Q: What is the target?

A: It is a SiaC family regulatory phosphoprotein domain-containing protein from Rhodospirillales, possibly just one domain of it.

Q: Here is the target sequence: MEPIKLAGTSSHPEIDFDFDANRFFIGGYSYPENVKTFYDPVIDPLNQHLRGLSGATIEFRFAFNYFHSSTAQVLYSLFDRLDNCADAGNTVSIIWLHQADDEDMQEMGADFGDDLDHASFVTQVIEED

And here is the starting design, a 63-residue minibinder: SKQIRRNQNRIRILEILIRRQGEFIRDLGDELTGGQIANTKQPQVDAAKYIAYLQAEIKKLRQ

Predicted structure:
Amino acid sequence: MEPIKLAGTSSHPEIDFDFDANRFFIGGYSYPENVKTFYDPVIDPLNQHLRGLSGATIEFRFAFNYFHSSTAQVLYSLFDRLDNCADAGNTVSIIWLHQADDEDMQEMGADFGDDLDHASFVTQVIEED
Amino acid sequence: SKQIRRNQNRIRILEILIRRQGEFIRDLGDELTGGQIANTKQPQVDAAKYIAYLQAEIKKLRQ
Repeated sequence: MEPIKLAGTSSHPEIDFDFDANRFFIGGYSYPENVKTFYDPVIDPLNQHLRGLSGATIEFRFAFNYFHSSTAQVLYSLFDRLDNCADAGNTVSIIWLHQADDEDMQEMGADFGDDLDHASFVTQVIEED
Repeated sequence: SKQIRRNQNRIRILEILIRRQGEFIRDLGDELTGGQIANTKQPQVDAAKYIAYLQAEIKKLRQ
């Protein structure tokens, strides 16, 4: 499947989906005017790809600075699908990146991760250059 | 139970988003004030409606 790369804007996140490598990234600011219009074109191919995997190793990184509650709904569903992927015989690692001084983002990540039964989850401070 | 814990986690996320919505709108208003913004209450009304929506979602999760 062809990789999906979208540059981030002040309201739309950066997307970097490398299906061949099973490395995925979403980060930045997420409050698109229409959440489905933005997310469906990147999430639908991702879900199709995940359903076909067995015995794979998947790494999913999140690095939000801010997101709207409509994005939180996307994340609940995505975390559930990643957990189902792990339950299906894959090694799924989720890394929730946050700024060192952003305790709120760290806590929200931990709350998403607490729902997981099969995928691994860690929070990690973003290293600034 | 697991469902109660999931609801508590989702409530915490919504509570954080409520607080950050107020901070985000205040910070945006400060930047526009530096460039002369129109005297309008529309951003405050929109934020109040959003916060009320989030509080209603929290109430559902506590049921």

Where do they meet?

A: The target offers a hydrophobic patch around Phe67, Tyr76, Met108 and Phe112, bordered by acidic residues and by His68 and Ser69. All structures and binding outcomes here are computed rather than measured. Each trial is compared with the incumbent, the best design so far.

Q: The binder's Tyr50, in helix 2, rests against target His68 and Ser69 and hydrogen-bonds to Ser69. What happens to binding with p.Tyr50Phe?

A: Binding is predicted to deteriorate, and no reliable pose emerges. Phenylalanine lacks the hydroxyl, which suggests that a polar group matters here.

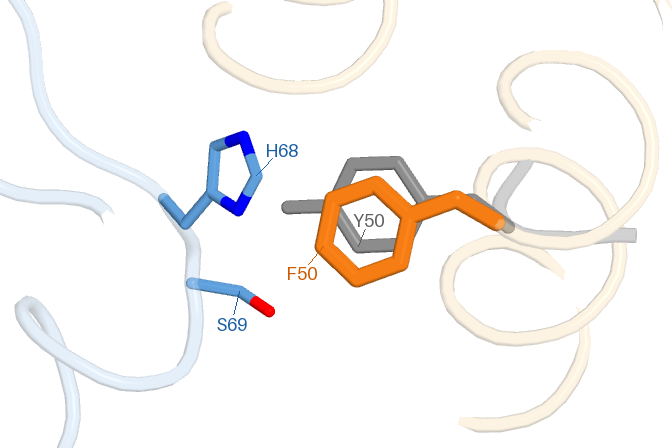
The p.Tyr50Phe site, with the old side chain gray, the new one orange, and target His68 and Ser69 blue. Dashes in these pictures mark polar contacts in a single prediction; the discussion ignores those that don't recur across predictions.

Q: In binder helix 1, Leu17 nestles against target Phe67, Ser69 and Met108. In what direction, if any, would p.Leu17Tyr move binding?

A: Predicted binding stays put. Tyrosine keeps those partners and adds target Ala72, but the pose shifts. Binder Ile13 and Arg20 gain contacts while Asn9 and Arg12 lose some, perhaps cancelling any benefit. Leucine stays.

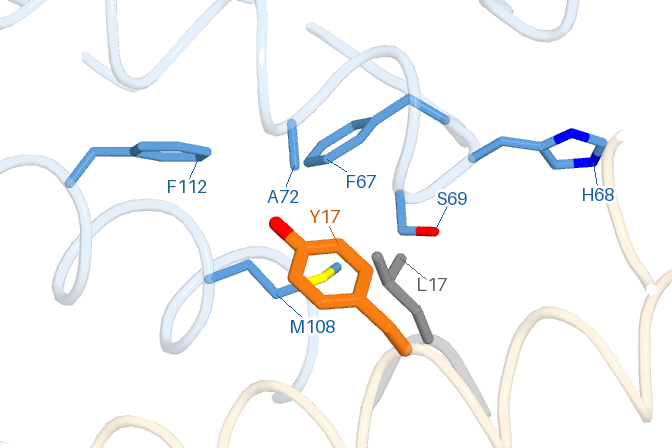
Binder p.Leu17Tyr among target Phe67, Ser69, Ala72 and Met108.

Q: Does p.Leu17Trp, at that same patch, improve binding, or is it a liability?

A: It's a predicted liability, with no dependable placement of the binder. The site accommodates tyrosine with a shift, but tryptophan's double ring may be too bulky.

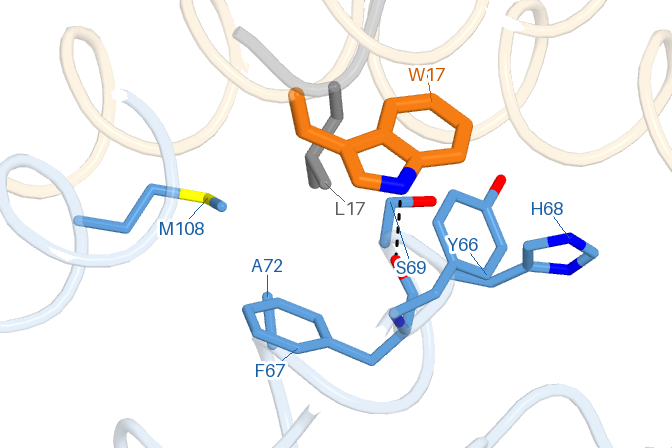
Binder p.Leu17Trp with target Phe67, Ser69, Ala72 and Met108.

Q: Binder Lys2, at the start of helix 1, forms a salt bridge with target Asp117. Good or bad for binding: p.Lys2Ala?

A: Neither, by prediction, so the incumbent stands. Alanine makes no lasting contact, while binder Arg20 gains a salt bridge to target Asp104. The Lys2 bridge looks dispensable.

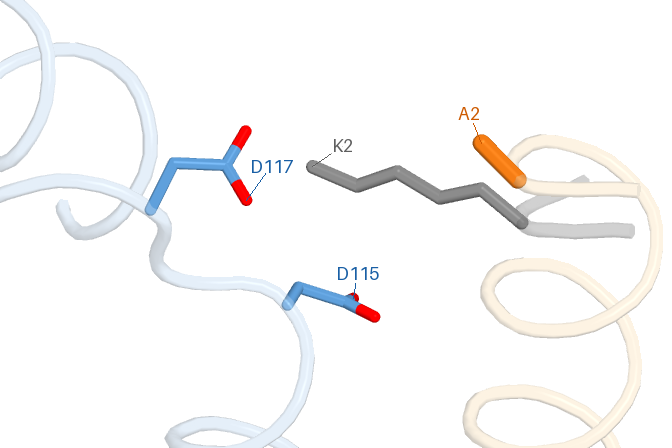
Binder p.Lys2Ala with target Asp115 and Asp117.

Q: Ile13, in binder helix 1, lies against target Tyr76, Met108, Asp111 and Phe112. Would p.Ile13Phe likely compromise the binder's hold?

A: Yes, the modelled hold weakens, and the pose becomes uncertain. Both residues are hydrophobic, so shape is the likely problem: a rigid ring may not fit where branched isoleucine does.

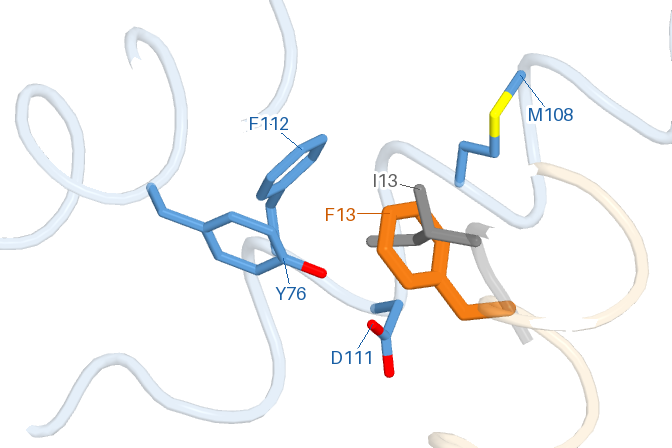
Binder p.Ile13Phe amid target Tyr76, Met108, Asp111 and Phe112.

Q: Further along that helix, Arg19 makes a salt bridge with target Asp104. What happens when the binder carries p.Arg19Gln?

A: Binding is expected to stay level, and arginine remains. Glutamine only grazes Asp104. Salt bridges exposed to water often contribute little, which may apply here.

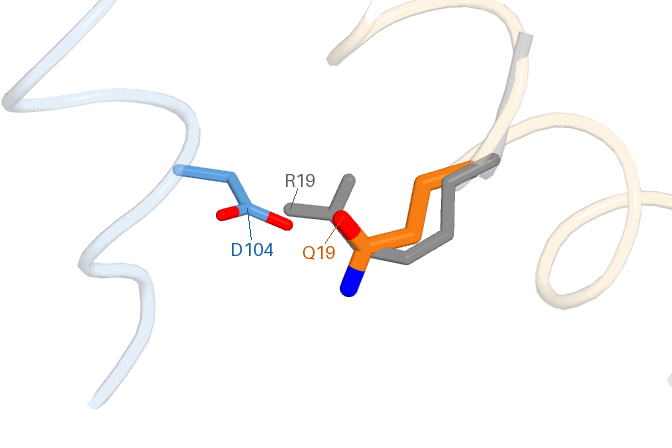
Binder p.Arg19Gln beside target Asp104.

Q: Back at binder Lys2 and its bridge to target Asp117, which way would p.Lys2Gln move binding?

A: Neither way, as computed, so it isn't kept. Glutamine hydrogen-bonds to Asp117, and binder Arg19 picks up a salt bridge with target Glu107. Again, charge at position 2 seems unnecessary.

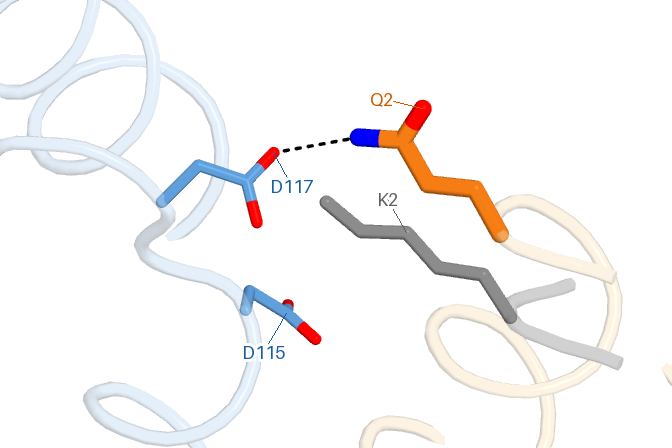
Binder p.Lys2Gln near target Asp115 and Asp117.

Q: Binder Tyr50 touches target His68 and hydrogen-bonds to Ser69. Is p.Tyr50His an improvement or a liability?

A: Neither; it's predicted to be neutral, leaving the incumbent in place. Histidine contacts and hydrogen-bonds to His68, while binder Leu54 meets target Ser69. Its polar ring may explain why it fares better than phenylalanine.

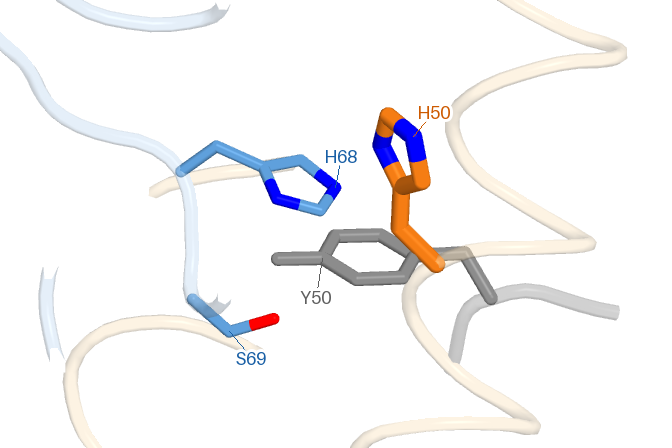
Binder p.Tyr50His beside target His68 and Ser69.

Q: Gln21, in binder helix 1, hydrogen-bonds to target Tyr66. Is p.Gln21Met good or bad for binding?

A: Neither good nor bad in the prediction, so glutamine stays. Methionine merely brushes Tyr66, suggesting that this hydrogen bond adds little.

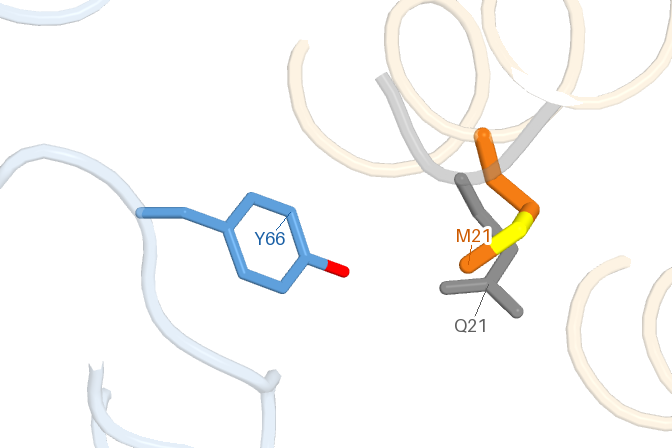
Binder p.Gln21Met near target Tyr66.

Q: Arg5, early in binder helix 1, pairs with the charge of target Asp114. Would p.Arg5Leu compromise the hold?

A: Unlikely; the computed hold is about the same. Leucine finds no stable partner, so this bridge also appears optional. The replacement isn't adopted.

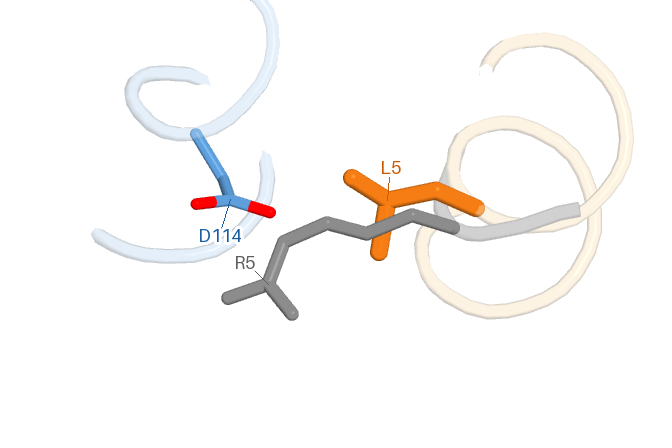
Binder p.Arg5Leu with target Asp114.

Q: The next trial combines p.Arg5Lys and p.Arg20His in helix 1. Binder Arg5 bridges to target Asp114, while Arg20 bridges to target Asp102 and hydrogen-bonds to the target's Asn65 backbone. What happens to binding?

A: It is predicted to stay level, and neither is kept. Lysine preserves the Asp114 bridge, while histidine only skims target Tyr66, Asp104 and Met108. The Arg20 contacts may be expendable, though that replacement isn't tested alone.

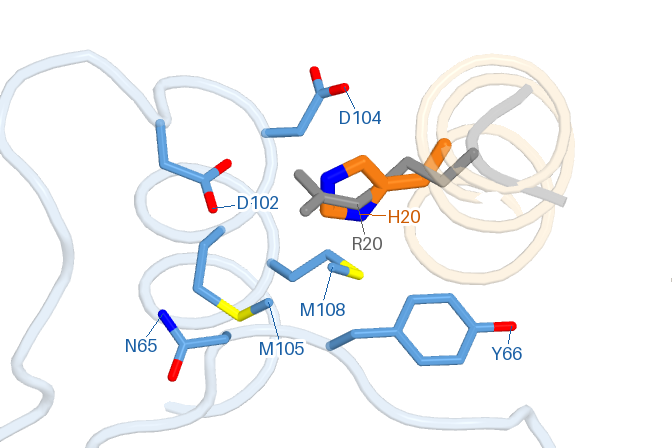
Binder p.Arg20His with target Asn65, Tyr66, Asp102, Asp104 and Met108.

Q: Binder Lys2 bridges to target Asp117, and Tyr53, in binder helix 2, lightly touches target Ser69. In what direction would p.Lys2Asn with p.Tyr53Leu move binding?

A: Upward, by prediction, and both enter the incumbent. Neither new residue holds a steady contact with the target, so the contacts don't explain the gain, and neither replacement can take the credit alone.

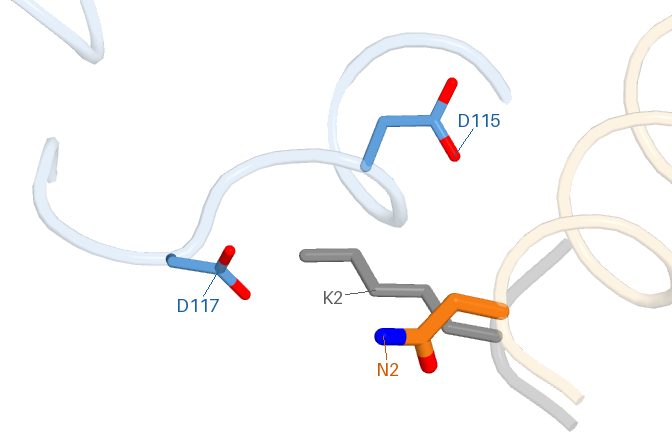
Binder p.Lys2Asn with target Asp115 and Asp117.

Q: In this incumbent, Tyr50 still lies against target His68 and Ser69, hydrogen-bonding to the latter's backbone. Does p.Tyr50Arg improve binding, or is it a liability?

A: It improves predicted binding and is carried forward. Arginine contacts and hydrogen-bonds to target Gln73. Binder Gln21 and Pro43 settle against target His68, with Gln21 giving up its bond to target Tyr66. Binder Asn9 gains a hydrogen bond to target Asp115, and binder Glu23 no longer sits near the like charge of target Asp104. A long, flexible polar side chain may allow better seating overall.

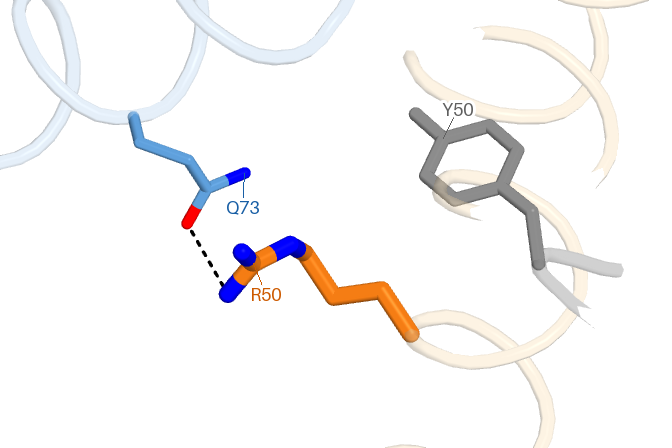
Binder p.Tyr50Arg beside target Gln73, with the old binder overlaid on the new pose.

Q: Ile16, in binder helix 1, presses against target Asp104, Glu107 and Met108. Good or bad for binding: p.Ile16Lys?

A: Bad, with a large predicted loss and no trustworthy pose, so isoleucine stays. Despite the nearby acids, this position probably needs nonpolar contact with methionine and the carbon portions of those acidic side chains.

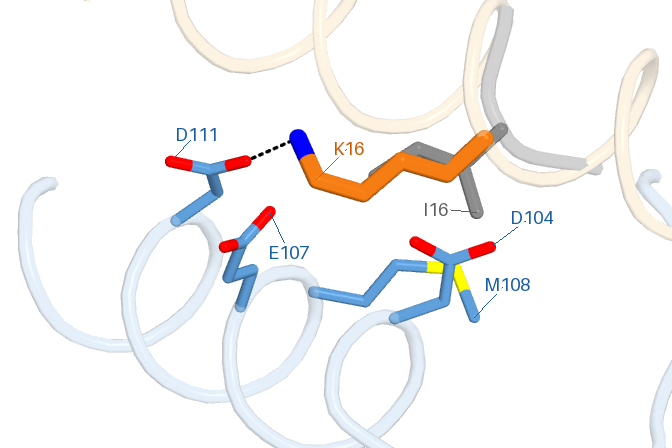
Binder p.Ile16Lys among target Asp104, Glu107, Met108 and Asp111.

Q: Pro43, in binder helix 2, leans on target His68. Would p.Pro43Asn likely compromise the hold?

A: Unlikely; the hold is predicted to tighten greatly, and this becomes the incumbent. Asparagine keeps the His68 contact and hydrogen-bonds to target Ser69 and Ser70, including the Ser70 backbone, while its own backbone bonds to Ser69. Binder Gln21 also gains hydrogen bonds to Ser69, and the backbone of binder Gln36 bonds to target Glu33. Proline has neither a backbone NH nor a polar side chain, so asparagine plausibly satisfies this polar patch much better.

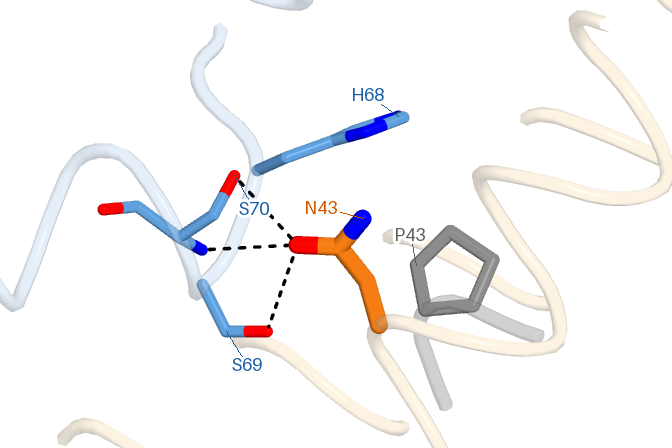
Binder p.Pro43Asn with target His68, Ser69 and Ser70.

Q: Phe24, in binder helix 1, sits against target Tyr31 and Tyr66. What happens to binding with p.Phe24Tyr?

A: It is expected to deteriorate, so phenylalanine remains. Tyrosine keeps both partners and adds target His68, but binder Gln36 and Asn39 lose their contacts with target Glu33. Accommodating the hydroxyl may disturb that neighbouring region.

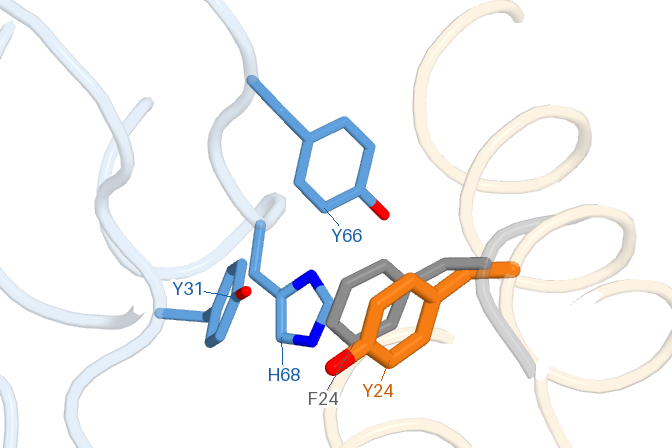
Binder p.Phe24Tyr among target Tyr31, Tyr66 and His68.

Q: Binder Arg5 still bridges to target Asp114. Which way, if any, would p.Arg5Lys alone move binding?

A: Modelled binding stays put, as does the incumbent. Lysine hardly reaches Asp114. Binder Arg6 and Arg10 gain bridges to target Asp80, Arg10 loses its bridge to target Asp115, and binder Arg50 regains a hydrogen bond to target Gln73. These charges seem able to trade partners at little cost.

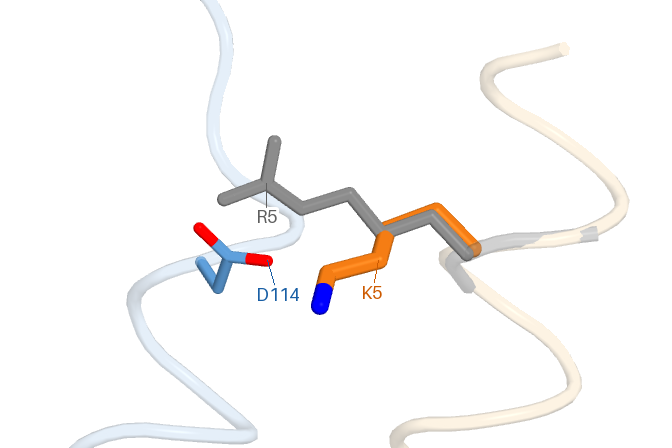
Binder p.Arg5Lys near target Asp114.

Q: Arg12, in binder helix 1, forms a salt bridge with target Asp111. Does p.Arg12Tyr help, or is it a liability?

A: Neither; it's computed to be neutral and isn't kept. Tyrosine hydrogen-bonds to target Glu107, which loses its contact with binder Ile16. The exchange may roughly balance.

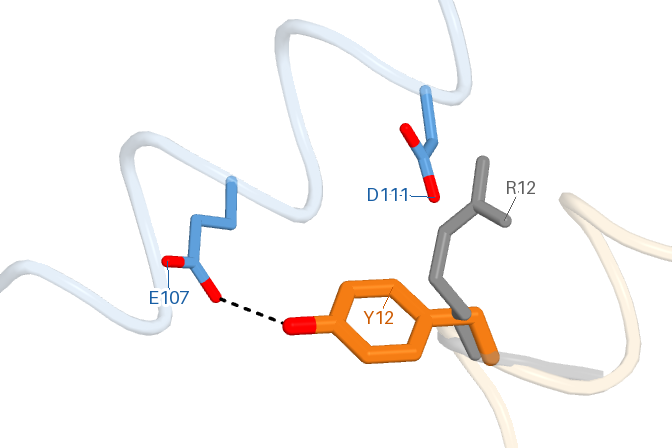
Binder p.Arg12Tyr with target Glu107 and Asp111.

Q: Which design is best overall?

A: The one carrying p.Lys2Asn, p.Pro43Asn, p.Tyr50Arg and p.Tyr53Leu, which is predicted to bind far better than the start, with a confidently modelled interface. Its sequence is: SNQIRRNQNRIRILEILIRRQGEFIRDLGDELTGGQIANTKQNQVDAAKRIALLQAEIKKLRQ

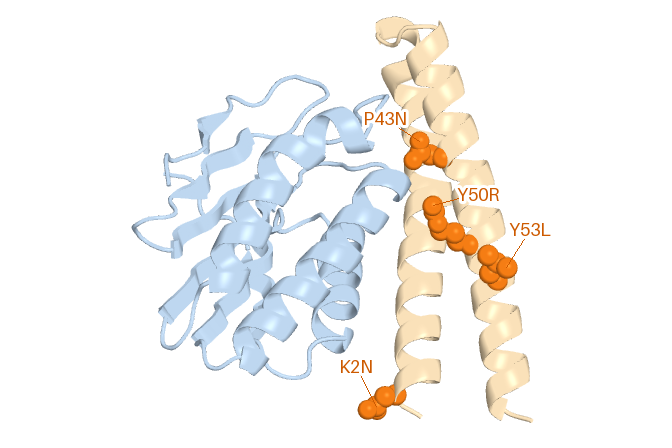
The whole final complex, with the target pale blue, the binder pale orange and the side chains that differ from the start as orange spheres.

Q: What does this target want from a binder?

A: The predictions favor a hydrophobic face on binder helix 1, with aliphatic Ile13, Ile16 and Leu17 around target Met108, and Phe24 against target Tyr31 and Tyr66. Positive residues around that face complement the target's acids, although the salt bridges from binder positions 2, 5, 12 and 19 each appear replaceable.

On binder helix 2 they favor polar side chains: asparagine at 43 to hydrogen-bond with target Ser69 and Ser70, and arginine at 50 to reach target Gln73. Binder Asn2 and Leu53 are supported only as a pair.

They disfavor extra bulk in the binder's central contacts, such as phenylalanine at 13 or tryptophan at 17, as well as lysine at 16, an added hydroxyl at 24, proline at 43 and a ring with no polar group at 50.